The target is an S-protein homolog from Phaseoleae.

Target sequence: MRIGKGAMSGIGRSVLLLLWFMLLSTCNALGPETTVTVTNSLEGGPLLFLHCKSKDNDLGVQDLRPNASFSWKFGVNFFATTLFHCSFQWERVIHKFVIYDAERDADFCTRCRWIVKHDGPCLILSERKTNCFDWKPNQ

Starting nanobody (VHH) sequence, numbered sequentially along the chain: QLQLVESGGGLVQAGGSMRLSCAASGFDDDEAFGWHRQAPGKQRELVAKISVDGTKYDDSVKGRFTISRDNTKNTVYLQMNSLKVEDTAVYYCAARTLSSRGRKDYWGQGTQVTVSS

None of these binders has been made or assayed; all structures and binding effects are computed.

## Mutant 1: S99T

The S99T variant should bind the target much more tightly than the starting design. In the binder's CDR3, serine and threonine both make a backbone hydrogen bond to N131, on a target strand, so the contacts do not explain the gain. The β-branched threonine may favor an extended backbone suited to that bond. This mutant becomes the working design.

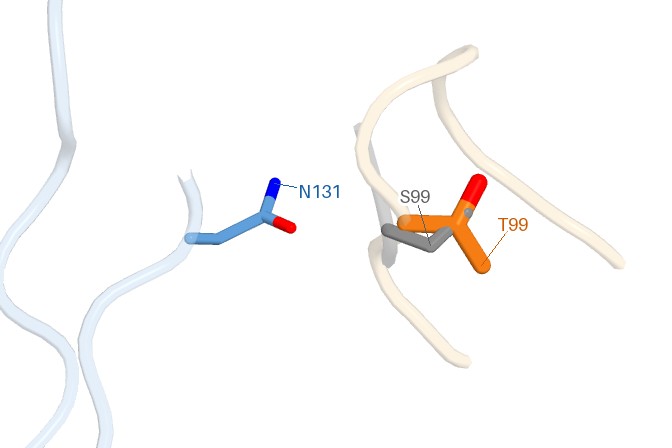
Binder substitution S99T beside target N131, with the old side chain in gray, the new one in orange and the target in blue. These views use one predicted model apiece and draw its polar contacts as dashes; only those that persist from model to model count as bonds in the text.

## Mutant 2: V52L

Applied to the working design, V52L is predicted to be strongly detrimental to binding. V52, in CDR2, rests against target loop residues D107, F108 and C109, whereas leucine only grazes target L125. The longer side chain probably fits this loop poorly. New contacts from binder D53 to the target T110 backbone and from binder R103 to target R104 do not compensate, and valine is retained.

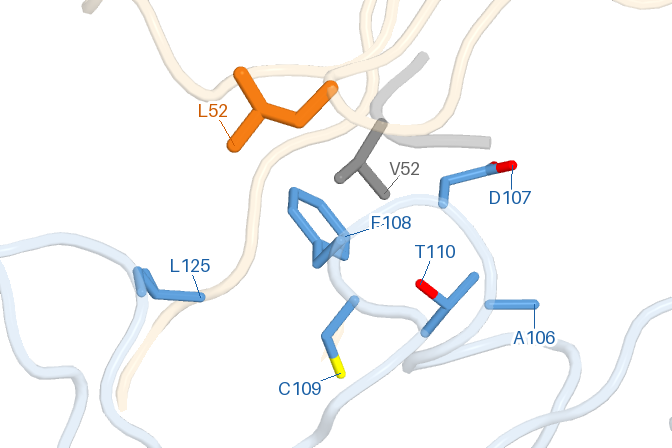
Binder substitution V52L with target residues A106 to T110 and L125.

## Mutant 3: S100V

Checked in silico, S100V looks like a large step down from the working design. S100, in CDR3, makes a backbone hydrogen bond to target N131. With valine there, the binder cannot be placed reliably, leaving no new contacts to interpret. A branched, nonpolar side chain may be hard to accommodate beside this target strand. Serine stays.

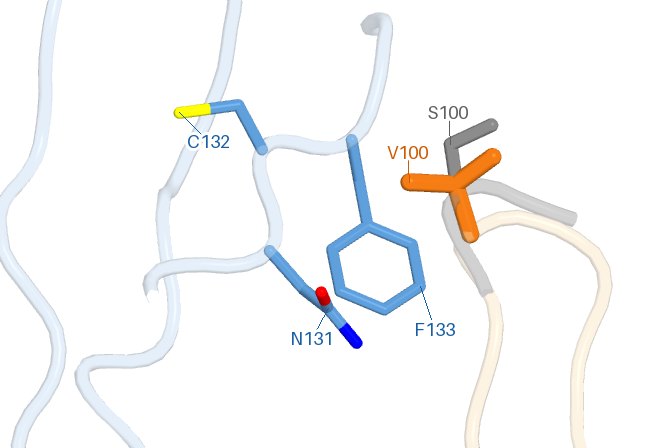
Binder substitution S100V with target N131, C132 and F133.

## Mutant 4: S51D

S51D is evaluated against the working design, and the prediction for binding is strongly unfavorable. S51, in CDR2, lies against target D107. Aspartate keeps that contact but brings two negative charges together, and binder K49 loses its packing against the same target residue. Repulsion is the likely cause, and the substitution is dropped.

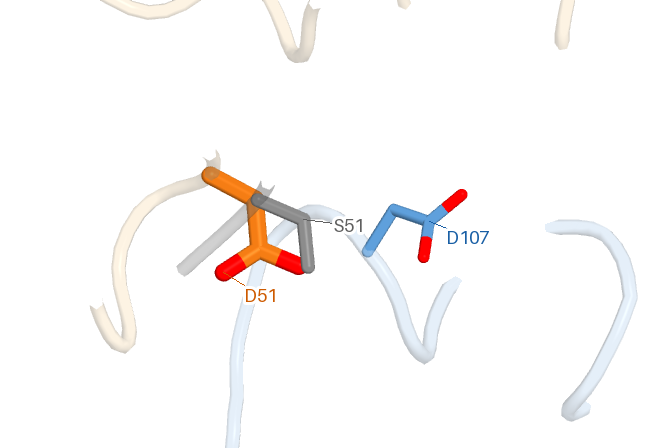
Binder substitution S51D beside target D107.

## Mutant 5: D28Y, T99Q and S100Y

Together, D28Y, T99Q and S100Y within the binding loops are predicted to disfavor binding strongly. In the working design, D28 in CDR1 forms a salt bridge with target K129, while T99 and S100 in CDR3 make backbone hydrogen bonds to target N131. The mutant yields no dependable model of the complex. Lost charge or added bulk could be responsible, but the effects cannot be separated, and none of the substitutions is kept.

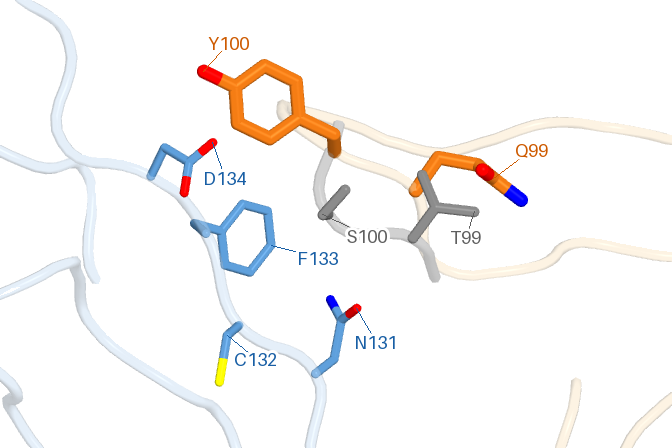
Binder substitutions S100Y and T99Q, overlaid on the working design's pose, with target N131 to D134.

## Mutant 6: D30N

For D30N, binding is expected to rise above that of the working design. D30, in CDR1, packs against target L125 and K129 and forms a salt bridge with the lysine. Asparagine preserves the packing without the bridge, and binder E31 also loses its bridge to target K129. These losses do not readily explain a gain, although a neutral side chain may be cheaper to bury beside the target's leucine. D30N joins S99T in the working design.

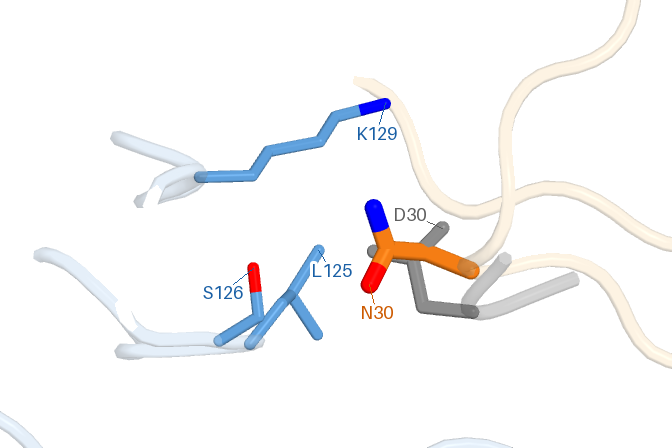
Binder substitution D30N with target L125, S126 and K129.

## Mutant 7: G102E

The G102E variant should bind the target far less tightly than the working design. G102, in CDR3, makes only glancing contact with target R104 and F133, and the mutant's position on the target is uncertain. Although glutamate could in principle pair with that arginine, the loop may depend on glycine's small size or backbone freedom. Glycine is retained.

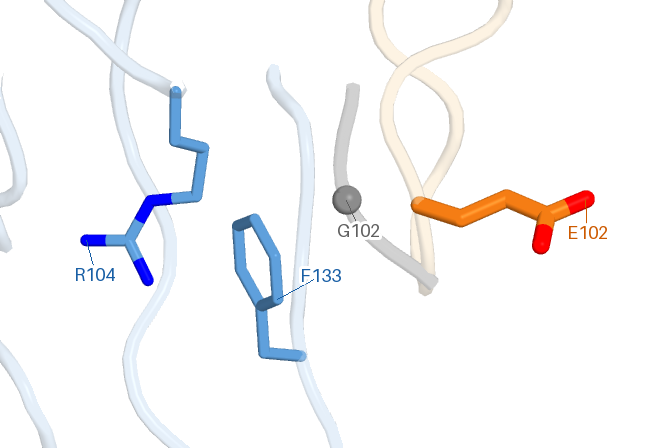
Binder substitution G102E with target R104 and F133.

## Mutant 8: N30V, E31T and R96Y

Applied together to the working design, N30V, E31T and R96Y are predicted to be beneficial for binding. In CDR1, V30 keeps the packing against target L125 and K129, whose hydrocarbon portions plausibly suit valine. Binder E31 brushes target F108, whereas T31 has no persistent partner. In CDR3, R96 gives up a salt bridge with target D107 and packing on target F108, both of which Y96 only skims.

Elsewhere, binder R103 gains a salt bridge with target D107, binder L98 gains a backbone hydrogen bond to target K129, and binder A32 stops packing against target D107. One arginine thus appears to take over from another, but no single substitution can be credited. All three are carried forward.

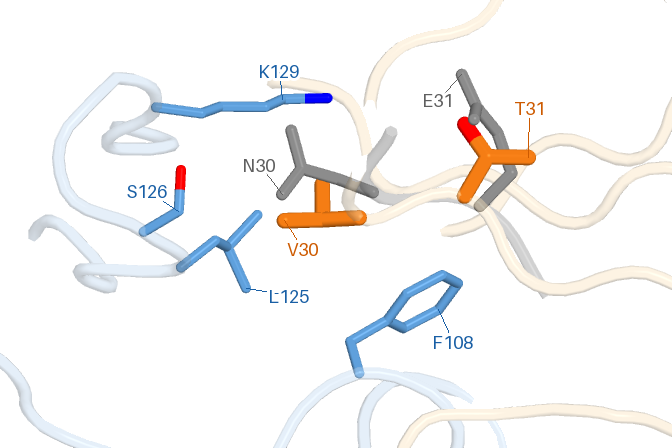
Binder substitutions N30V and E31T with target F108, L125, S126 and K129.

## Mutant 9: K49H, S51T and G102T

In silico, the combination of K49H, S51T and G102T looks like a major downgrade. In the working design, CDR2 residues K49 and S51 both lie against target D107, with the lysine forming a salt bridge, and G102 in CDR3 lightly touches target F133. No trustworthy arrangement emerges for the mutant. Histidine, shorter and mostly uncharged, would probably replace lysine poorly, though either threonine could also contribute. The set is discarded.

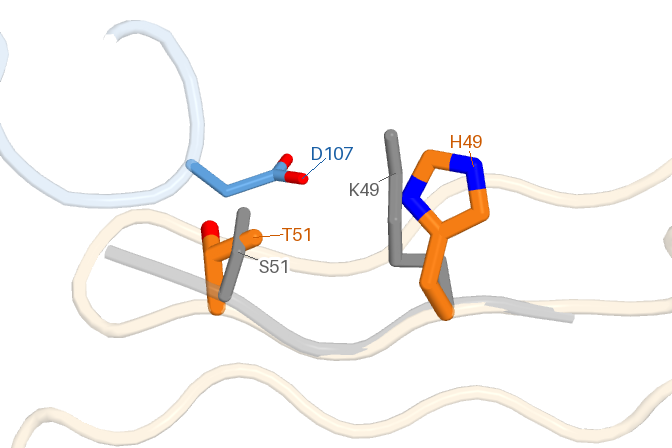
Binder substitutions K49H and S51T, overlaid on the working design's pose, with target D107.

## Mutant 10: S51N, Y96L and L98P

S51N, Y96L and L98P are evaluated jointly, and the computed effect on binding is highly unfavorable. In the working design, S51 in CDR2 contacts target D107, and Y96 in CDR3 skims target D107 and F108. Binder L98 packs against target R104 and F108 and makes a backbone hydrogen bond to target K129. Proline restricts the backbone and lacks an amide hydrogen, so it could disrupt this stretch, but the mutant is modelled too uncertainly to tell. The working design is unchanged.

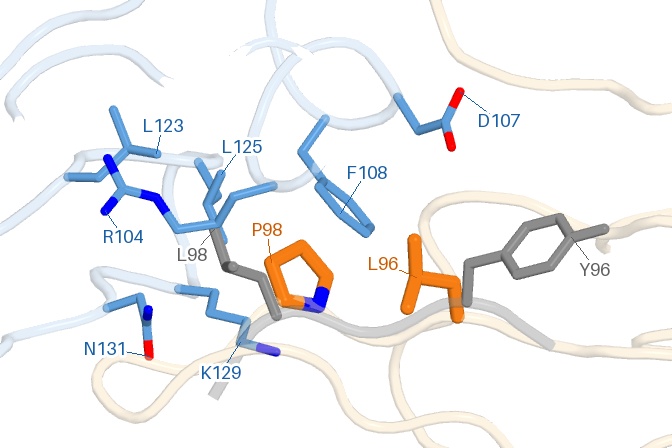
Binder substitutions L98P and Y96L, overlaid on the working design's pose, with target residues including R104, D107, F108 and K129.

## Mutant 11: V52A

V52A, within the binder's CDR2, is predicted to disfavor binding strongly relative to the working design. Valine packs against target F108 and C109, while alanine holds no lasting contact. Binder S51 also loses its packing on target D107, and binder L98 its bond to target K129. New hydrogen bonds from binder D53 to target T110 and packing of binder Y96 on target F108 do not offset this. Taken with V52L, the result suggests a site sized for valine, which stays.

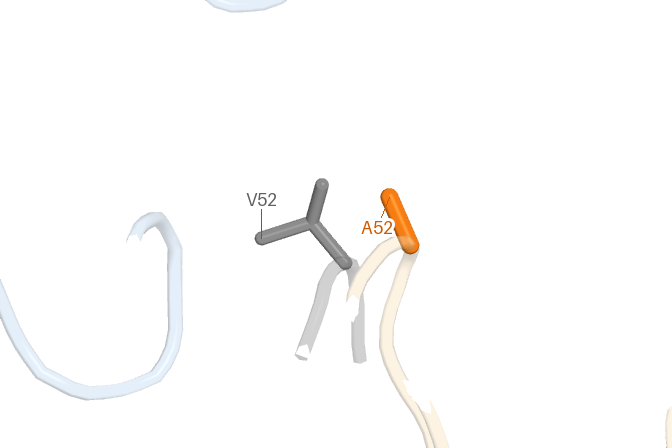
Binder substitution V52A, with the earlier binder overlaid on the mutant's pose.

## Mutant 12: V30F

For V30F, binding is expected to fall below that of the working design. This CDR1 side chain keeps its contact with target K129 but shifts from target L125 to S126. A salt bridge between binder D29 and target R128 disappears, as does the backbone bond from binder L98 to target K129. The ring may be too large to sit where valine does without disturbing its neighbors. V30 is kept.

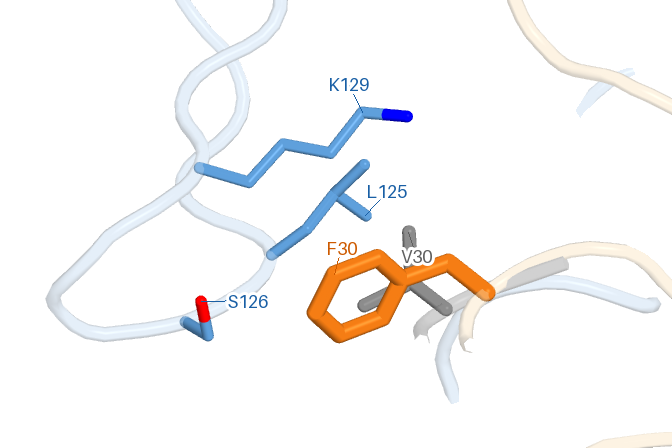
Binder substitution V30F with target L125, S126 and K129.

## Mutant 13: D29N

The D29N variant should bind the target less tightly than the working design. D29, in CDR1, forms a salt bridge with target loop residue R128, which asparagine scarcely contacts. The bond from binder L98 to target K129 is again lost. Because the two side chains are similar in size, charge probably matters here, in contrast to binder position 30, where the same exchange is favored. Aspartate is retained.

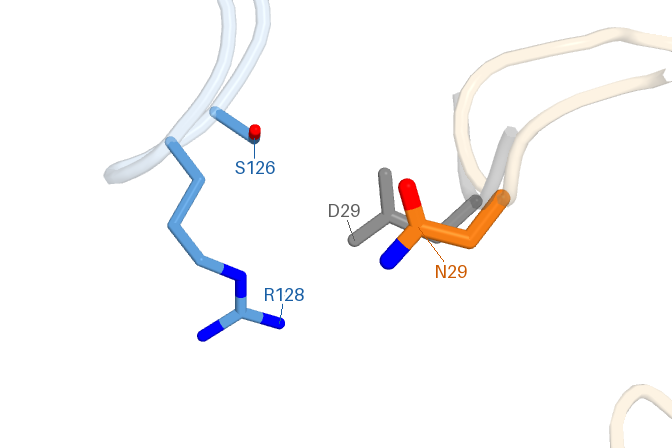
Binder substitution D29N with target S126 and R128.

## Mutant 14: V30W, V52M and T99R

Introduced into the working design, V30W, V52M and T99R are predicted to be severely detrimental to binding. They alter all three CDRs, where V30 meets target L125 and K129, V52 meets target F108 and C109, and T99 bonds to target N131. The mutant has no well-defined binding mode. Each replacement is larger, so crowding is plausible, in line with V30F and V52L, but the individual effects are unresolved. None is adopted.

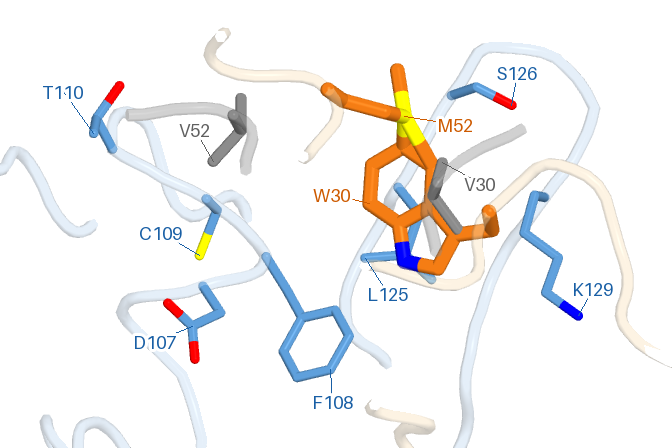
Binder substitutions V30W and V52M with target D107 to T110, L125, S126 and K129.

## Mutant 15: S100R

Assessed computationally, S100R looks like a downgrade from the working design. In CDR3, serine's backbone bond to target N131 gives way to a backbone hydrogen bond, packing and a salt bridge between arginine and target D134. Binder L98 also gains contact with target N131. However, binder D29, S51 and V52 lose their respective interactions with target R128, D107 and C109. The new pairing may draw the binder away from its CDR1 and CDR2 contacts. Serine is kept.

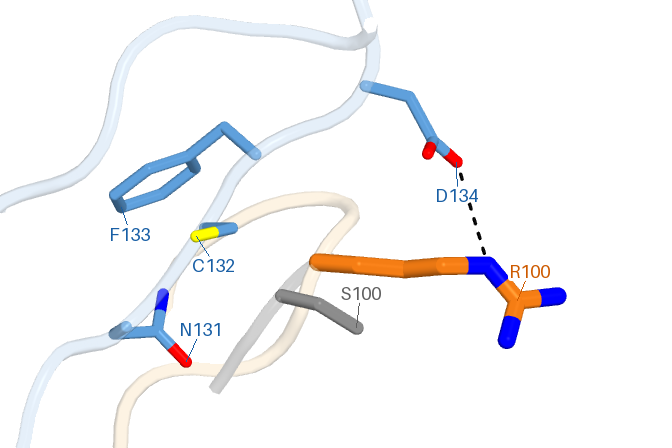
Binder substitution S100R with target N131 to D134.

## Mutant 16: T99F, S100L and R103K

T99F, S100L and R103K are evaluated together, and the binding prediction is strongly unfavorable. In the working design's CDR3, T99 and S100 bond to target N131. Binder R103 hydrogen bonds to the target E103 backbone, packs against target R104 and pairs with target D107. The mutant's contacts cannot be assigned with confidence. Lysine keeps the charge but may not reproduce arginine's hydrogen bonding, and the two bulky nonpolar residues could equally be responsible. The set is not carried forward.

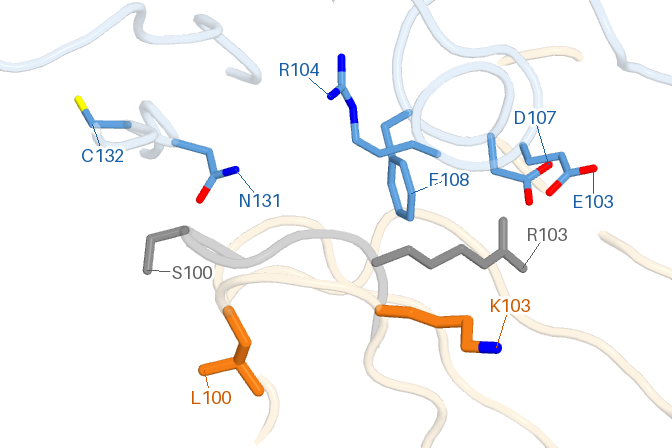
Binder substitutions R103K and S100L, overlaid on the working design's pose, with target residues including E103, R104, D107 and N131.

## Final design and target preferences

The highest-ranked design is mutant 8, which carries D30V, E31T, R96Y and S99T relative to the start. It is predicted to bind far better than the starting design, and its interface is modelled with confidence.

Final sequence: QLQLVESGGGLVQAGGSMRLSCAASGFDDVTAFGWHRQAPGKQRELVAKISVDGTKYDDSVKGRFTISRDNTKNTVYLQMNSLKVEDTAVYYCAAYTLTSRGRKDYWGQGTQVTVSS

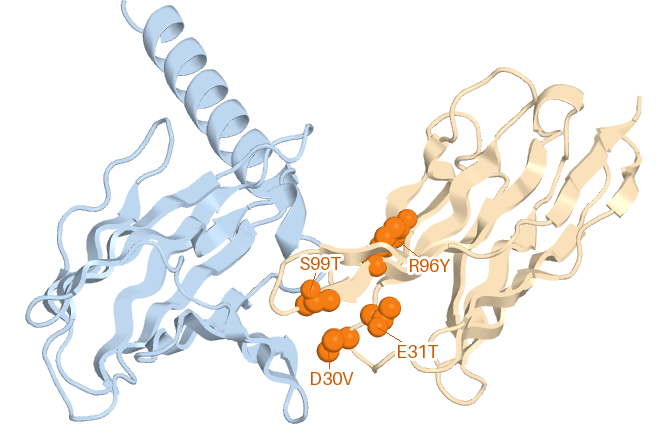
The final complex, with the target in pale blue, the binder in pale orange and side chains that differ from the start as orange spheres.

The predictions favor a binder that meets target D107 with positive charge, here from K49 and R103, and with a small neutral residue at binder position 51. Beside these, binder V52 covers target F108 and C109, binder L98 covers target R104 and F108, and binder D53 rests on target T110. Valine is strongly preferred at position 52 over both alanine and leucine.

In CDR1, the favored pattern is acidic D28 and D29, facing target K129 and R128 respectively, followed by a compact uncharged residue at position 30 against target L125. In CDR3, it is threonine at 99 and serine at 100, both making backbone bonds to target N131, with glycine at 102. Support for binder D28, K49, D53, L98 and R103 rests mainly on modelled contacts, since none is varied alone.

The predictions argue against an acid at binder position 51 or 102, loss of the charge at 29, an aromatic ring at 30, and valine or arginine at 100. They also suggest that a new salt bridge is not worth having if it displaces contacts elsewhere in the interface.